# Engineering a Minibinder Against a HAD Family Hydrolase

The target is a HAD family hydrolase from Lactobacillaceae.

Target sequence: MTYKTILFDVDNTLIDSASIAANVFHDVIATYGVDIPVQQLRNLVGLPTDKILEQLQIEPAAEIAANYVKKISAYKDNLHFFDGIQTTWKRLKNNGIDTGIVTSRTMAEVKSDLANFPEITHSKIIVTADKTSEHKPSGAPLEFAMKQNGLVKNETIYVGDTVYDMQAAFDAKIDFASATWGALPNADFSEATYQLEHPYELLNL

Starting binder sequence: SETRDKIEEFRRNPTHDLLIDIFVLLMRNYSDKDPTPEAKAAKAAKRAMFKSMDPNDPEVQKALDDFLKAAQ

Structure prediction before any mutation:
Amino acid sequence: MTYKTILFDVDNTLIDSASIAANVFHDVIATYGVDIPVQQLRNLVGLPTDKILEQLQIEPAAEIAANYVKKISAYKDNLHFFDGIQTTWKRLKNNGIDTGIVTSRTMAEVKSDLANFPEITHSKIIVTADKTSEHKPSGAPLEFAMKQNGLVKNETIYVGDTVYDMQAAFDAKIDFASATWGALPNADFSEATYQLEHPYELLNL
Amino acid sequence: SETRDKIEEFRRNPTHDLLIDIFVLLMRNYSDKDPTPEAKAAKAAKRAMFKSMDPNDPEVQKALDDFLKAAQ
């Protein structure tokens, strides 16, 4: 069964936001004498910063969190696609598959932080958080995307890295594929329509 | 078959684009549930490419060669 439209989350689905966050967090805690491998931090940075510091028992937590916020702001220009995403995006488009964005970022954030990603910023379909009053795990952002663009539910699939993305897709009555490459290790995608381990698997939907 | 032909082309000119083409053909033509030796070799090749989409990786090249042998 071939979908005509694939809608994507951005952070930790297309863009490796967690790797940047993990590297910045590693650098900040290193200045306090804490040496935790970046790979271990990568699996934690989907949590709120204060929760991470509590779980790792790192002090002084308030100072570290403040320094992290300052430093991560300077690294927004270092964002990058996950390996294989840019090639997959190009091949989907060349095969006549419409690609679109449904993101928890605001349009202002998309324009300011993602300017180097024309695949995202010039997408035909962009639904940002400021377009709807209800947000994921509500299906409202996906319903808005489909209504505004005349999309057919059984020909549309949503790709995201969280259980909240999956819940939004099912609330909107469309299929969901987990972007497992960006997901937390403990995310439960057992009810997803597809569980994808590599972006190239999107070429076989 | 198109899959065999594409792998032979890759062996002569191992490019990233040919490797992606082969991955898509293996996904399309071979179910992971199929217990036949050819489908099992296809599954192993897909796993190797999943771990490394590098046309010069010896494990990828070996997995594709093993698939060709199983497909005889």
């Amino acid at each position: 069964m071939t979908y005509k439209t694939i809608l994507f989350d951005v952070d930790n689905t297309l863009i490796d936001s967690a790797s940047i966050a993990a590297n910045v967090f590693h650098d900040v805690i290193a200045t306090y004498g804490v040496d935790i491998p970046v790979q271990q931090l990568r699996n934690l940075v989907g949590l709120p910063t204060d929760k991470i510091l509590e779980q790792l028992q790192i002090e002084p937590a308030a100072e570290i969190a403040a320094n992290y916020v300052k430093k991560i702001s300077a690294y927004k220009d270092n964002l990058h696609f996950f390996d294989g995403i840019q090639t997959t995006w190009k091949r989907l488009k060349n095969n006549g598959i419409d690609t679109g964005i449904v993101t928890s970022r605001t349009m202002a954030e998309v324009k300011s932080d993602l300017a180097n990603f024309p695949e995202i910023t010039h997408s035909k379909i962009i639904v940002t958080a400021d377009k709807t009053s209800e947000h994921k795990p509500s299906g409202a952002p996906l319903e808005f995307a489909m209504k505004q663009n005349g999309l057919v539910k059984n020909e549309t699939i949503y790709v995201g890295d969280t259980v909240y993305d999956m819940q939004a897709a099912f609330d909107a009555k469309i299929d969901f594929a987990s972007a497992t490459w960006g997901a937390l290790p403990n995310a439960d995608f057992s009810e997803a329509t597809y569980q994808l381990e590599h972006p190239y698997e999107l070429l076989n939907l | 078959s198109e899959t065999r032909d594409k792998i032979e082309e890759f062996r002569r000119n191992p490019t990233h684009d040919l490797l992606i083409d082969i991955f898509v053909l293996l996904m399309r033509n071979y179910s992971d549930k199929d217990p036949t030796p050819e489908a099992k070799a296809a599954k192993a090749a897909k796993r190797a490419m999943f771990k490394s989409m590098d046309p010069n990786d010896p494990e990828v090249q070996k997995a594709l060669d093993d698939f060709l042998k199983a497909a005889q």

All structures and changes in binding described here are computed predictions, and none has been measured in the laboratory.

## The surface around target Y200

The first candidate carries M53->F, in a binder loop where methionine rests against target Y200. After this mutation, the binder shows a large gain in predicted affinity over the starting design. F53 keeps the contact with Y200 and also reaches target H198, probably because its flat ring offers both aromatic neighbors a broad packing surface. This candidate becomes the current lead.

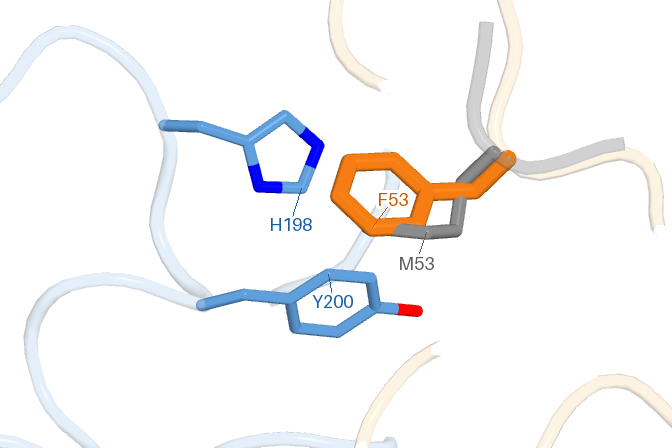
M53->F beside target H198 and Y200, with the old side chain in gray, the new one in orange and target residues in blue. The close-ups each come from a single predicted structure, whose polar contacts are dashed; the text follows the consensus of the predictions, so the two can differ.

In the binder's second helix, I20->T replaces an isoleucine that lies against target R91 and Y200. The predicted result is a steep decline in affinity from the current lead. The variant cannot be placed reliably on the target. Threonine is smaller and more polar, so it may cover the tyrosine ring and the arginine's hydrocarbon stem poorly. I20 stays.

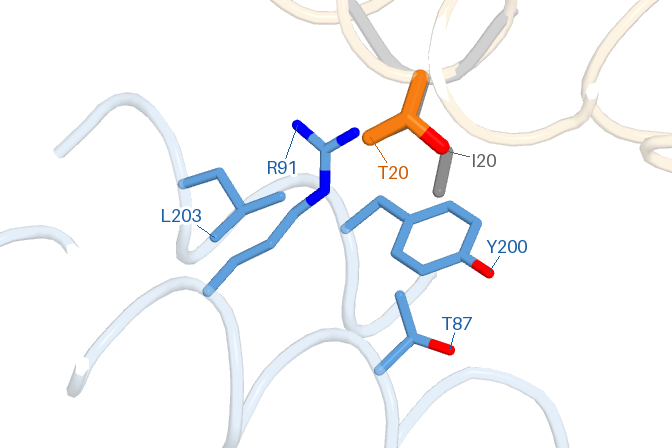
I20->T, superimposed on the earlier design's pose, with target T87, R91, Y200 and L203.

F53->Y adds a hydroxyl to the binder ring that contacts target H198 and Y200. Introducing it sharply lowers predicted affinity, and no dependable binding arrangement emerges. One possibility is that the site lacks room or a hydrogen-bond partner for the hydroxyl. The lead keeps F53.

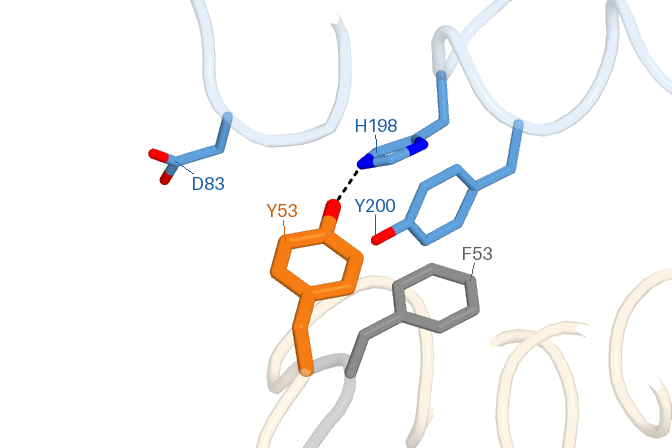
F53->Y with target D83, H198 and Y200.

## Polar contacts at target N204 and R91

R28->M changes a second-helix residue of the binder that only grazes target N204. The calculations indicate that this mutation disfavors complex formation, so it is dropped. Methionine makes similarly faint contact with N204, leaving the loss unexplained.

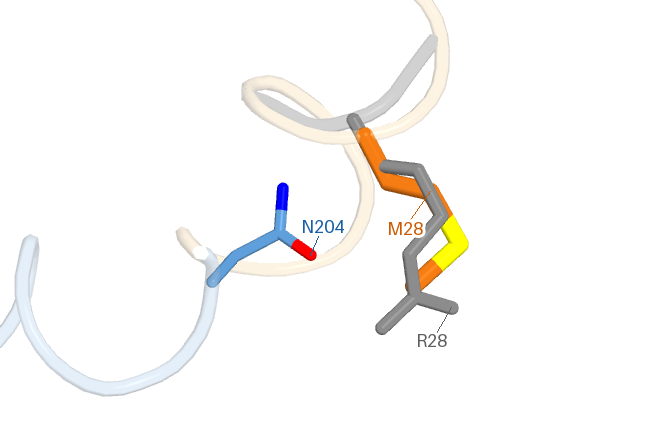
R28->M near target N204.

D17->Q removes the charge from a binder aspartate that engages target R91 through a salt bridge and a backbone hydrogen bond. Per the model, it probably impairs recognition severely. The binder's position becomes uncertain, which suggests that a neutral amide cannot stand in for a carboxylate opposite this arginine. D17 is retained.

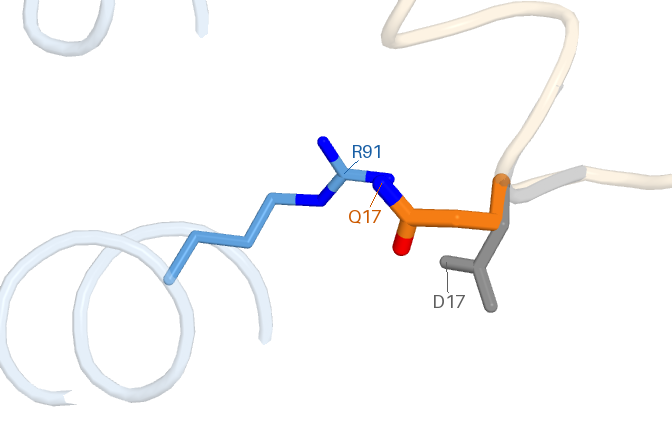
D17->Q, overlaid on the earlier design's pose, with target R91.

One helical turn along, D21->W replaces another binder aspartate salt-bridged to target R91. For this variant, predicted affinity declines steeply, and the model finds no convincing docked position. Loss of the charge pair, the bulk of the indole ring, or both could be responsible. The lead is unchanged.

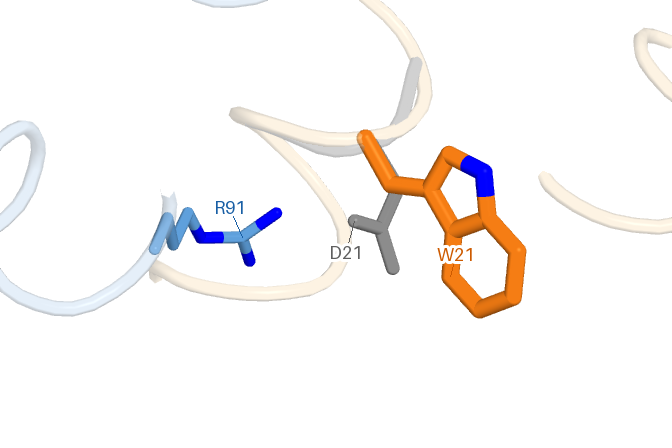
D21->W, overlaid on the earlier design's pose, with target R91.

The next candidate combines D21->F, at the salt bridge to target R91, with R28->H, at the glancing contact with target N204. After these mutations, the binder shows a large loss in predicted affinity and has no reliable placement. Their effects cannot be separated, although the result resembles that of D21->W and is consistent with a preference for an acid at position 21. Neither is kept.

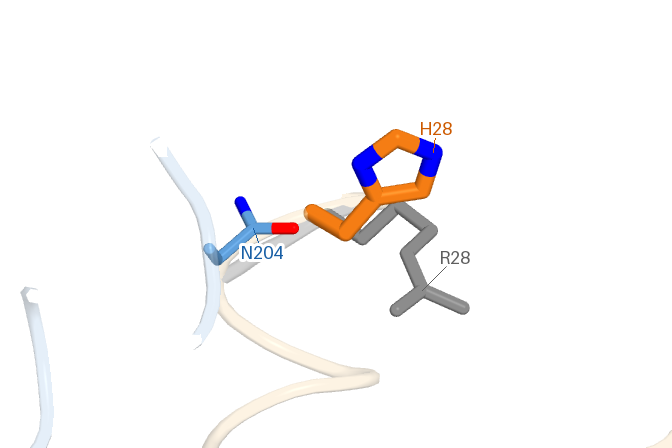
R28->H, superimposed on the earlier design's pose, with target N204.

M27->G and K46->R are also made together. Binder M27 lies against target E201 and N204, while K46, in the binder's third helix, has no consistent partner on the target. The prediction is an improvement in affinity over the current lead. G27 only brushes N204, but R46 now hydrogen-bonds to it, and binder V24 gains a backbone hydrogen bond to the same asparagine. Removing the methionine may clear the way for these bonds, though neither mutation can be credited alone. Both enter the lead.

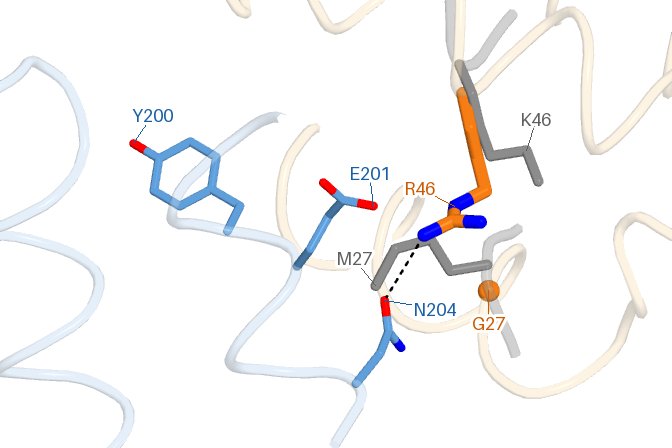
M27->G and K46->R with target Y200, E201 and N204.

## Side-chain fit at target H198, L203 and R91

F53->I puts a branched aliphatic group in place of the binder ring touching target H198 and Y200. Introducing it lowers predicted affinity. I53 still meets Y200 but misses H198, and binder H16 loses its hydrogen bond and packing with Y200. Binder D32 also comes near the like-charged target E201. The shorter side chain may let the binder settle differently, and F53 stays.

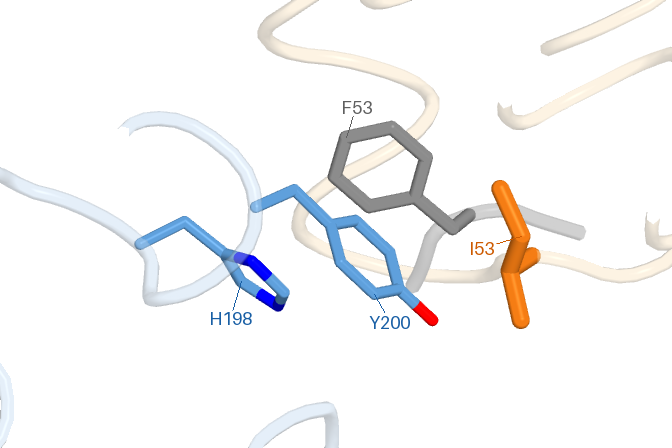
F53->I with target H198 and Y200.

V24->A trims a binder valine that sits against target L203 and shares a backbone hydrogen bond with target N204. The calculations indicate that this strongly disfavors complex formation. The backbone bond survives, but the L203 contact disappears, as does the hydrogen bond from binder H16 to target Y200. A new salt bridge between binder R46 and target E201 evidently does not compensate. Alanine is probably too short to reach the leucine, and it is not adopted.

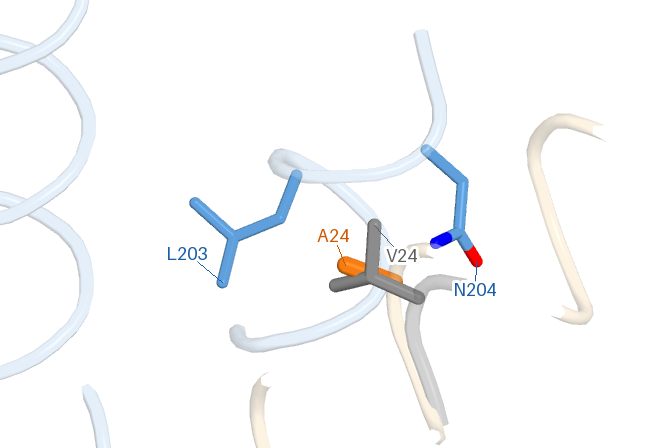
V24->A with target L203 and N204.

D17->E lengthens the binder acid that forms a salt bridge and a backbone hydrogen bond with target R91. Per the model, it probably leaves recognition about the same. Glutamate preserves both interactions. Taken with D17->Q, this suggests that charge matters more here than exact length. With no clear gain, the lead retains D17.

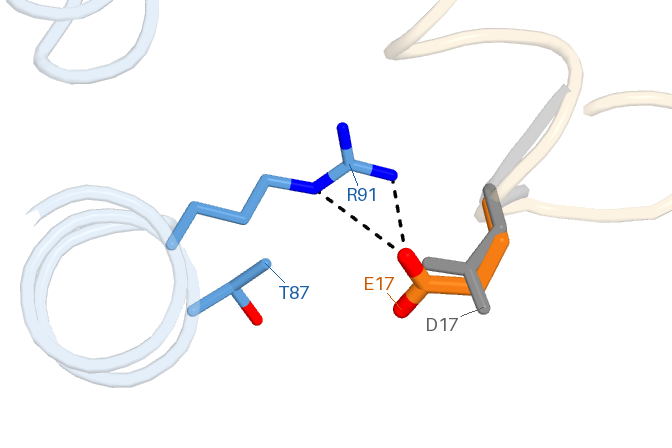
D17->E with target T87 and R91.

In the binder's third helix, F50->I replaces a ring that contacts target E197, H198 and E201 in the current lead. For this variant, predicted affinity improves. I50 touches H198 and E201 but no longer E197, so added contacts do not explain the gain. A more compact side chain may fit this largely acidic surface more comfortably. The mutation is carried forward.

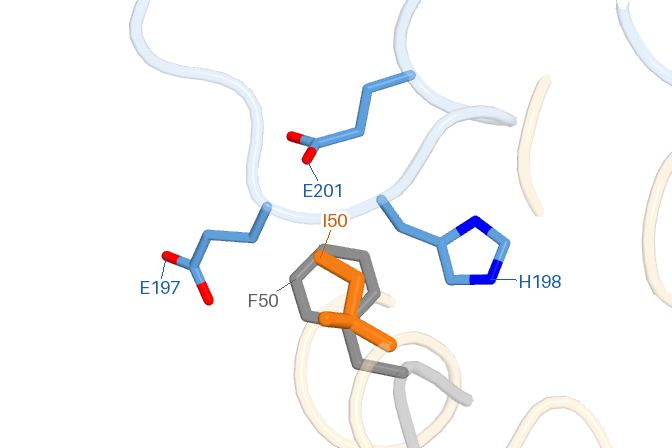
F50->I with target E197, H198 and E201.

V24->F enlarges the binder residue that meets target L203 and makes a backbone hydrogen bond with target N204. After this mutation, the binder shows a large loss in predicted affinity. Both local interactions persist, but binder I50 loses contact with target H198. The ring may act as a wedge that shifts the neighboring helix. Since alanine also fares poorly, the site appears to suit an intermediate size, and valine stays.

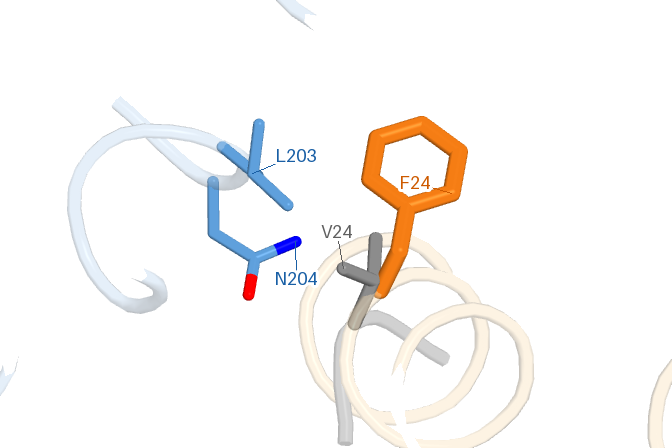
V24->F with target L203 and N204.

## The binder loop facing target H198 and Y200

F53->M restores the starting residue where the binder's phenylalanine spans target H198 and Y200. The computed outcome is a decline in affinity from the current lead. Methionine again touches only Y200, supporting the inference that reaching H198 is part of phenylalanine's advantage. The reversion is discarded.

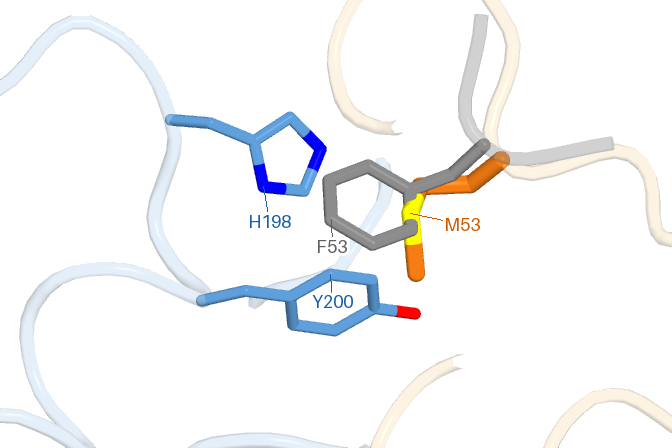
F53->M with target H198 and Y200.

Another candidate pairs G27->F with F53->R. Binder G27 scarcely meets target N204, whereas F53 rests on target H198 and Y200. Introducing the pair greatly lowers predicted affinity. F27 contacts target E201, and R53 trades the aromatic packing for a salt bridge to target D83. Binder V24 and R28 now press against N204, but the hydrogen bonds to it from binder V24 and R46 are gone, and binder I50 leaves E201. Renewed bulk at position 27 and loss of the ring at 53 may both contribute. Neither mutation is kept.

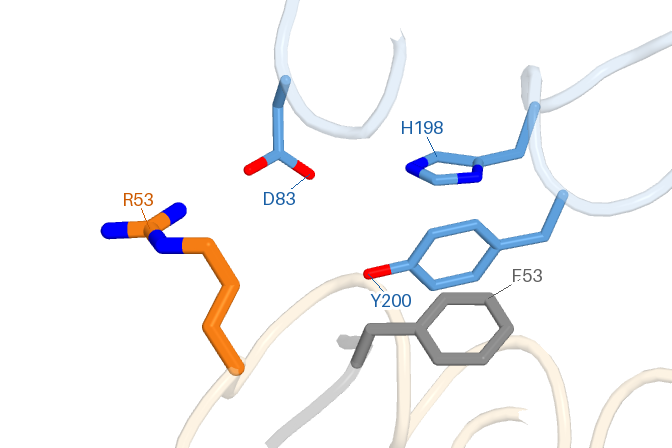
F53->R with target D83, H198 and Y200.

## The binder helices around target Y200 and N204

M49->I alters a third-helix residue of the binder with no persistent target contact. The calculations indicate that it disfavors complex formation. I49 has no regular target partner either, yet the hydrogen bond from binder R46 to target N204 is lost. The effect may be indirect, with a beta-branched residue disturbing the helix that positions R46. M49 remains.

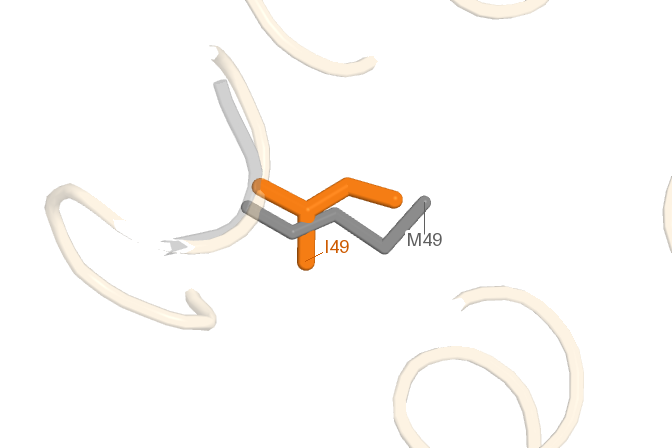
M49->I in the binder, with no target residue near enough to be drawn.

F23->L shrinks a second-helix residue of the binder that lies against target Y200 and E201. Per the model, it probably impairs recognition severely. L23 keeps only the Y200 contact, and binder V24 and R46 both lose their hydrogen bonds to target N204. The larger ring may hold the helices at the angle those bonds require. F23 is retained.

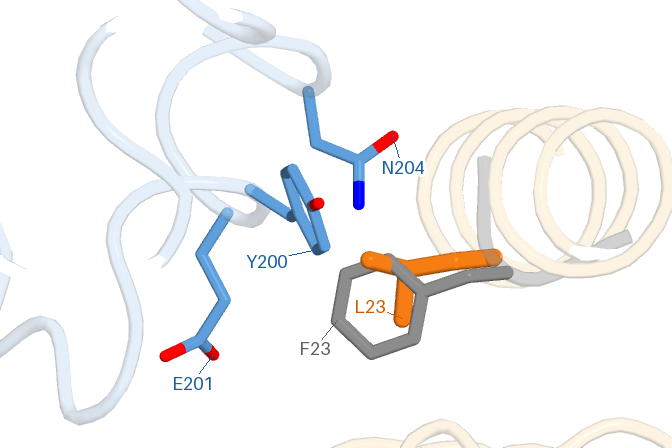
F23->L with target Y200, E201 and N204.

## The interface as a whole

The best design overall carries M27->G, K46->R, F50->I and M53->F. Its predicted binding is far better than that of the starting design, and its interface is modelled with confidence.

Final binder sequence: SETRDKIEEFRRNPTHDLLIDIFVLLGRNYSDKDPTPEAKAAKAARRAMIKSFDPNDPEVQKALDDFLKAAQ

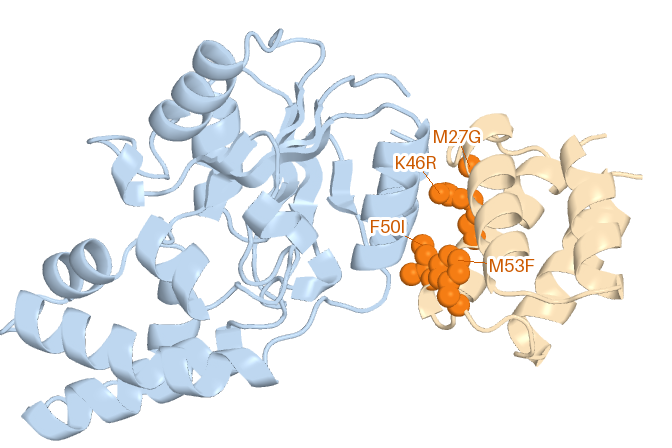
The final complex, with the target in pale blue, the binder in pale orange and side chains that differ from the start as orange spheres.

The predictions favor a binder that meets target R91 with acids: aspartate or glutamate at position 17, and aspartate at 21. Around target Y200 they favor hydrophobic packing from binder I20, F23 and F53, with binder H16 adding packing and a hydrogen bond. F53 also reaches target H198, alongside a compact isoleucine at binder position 50. Target L203 is best matched by valine at position 24, and target N204 by hydrogen bonds with binder V24 and R46, which appear when G27 and R46 are introduced together.

The predictions disfavor removing either acid, placing a small polar residue at position 20, shrinking F23, or making V24 much smaller or larger. At position 53, neither a hydroxylated ring nor the nonaromatic residues tried match phenylalanine. Binder R28 and M49 are also best kept, even though they make little or no direct contact with the target.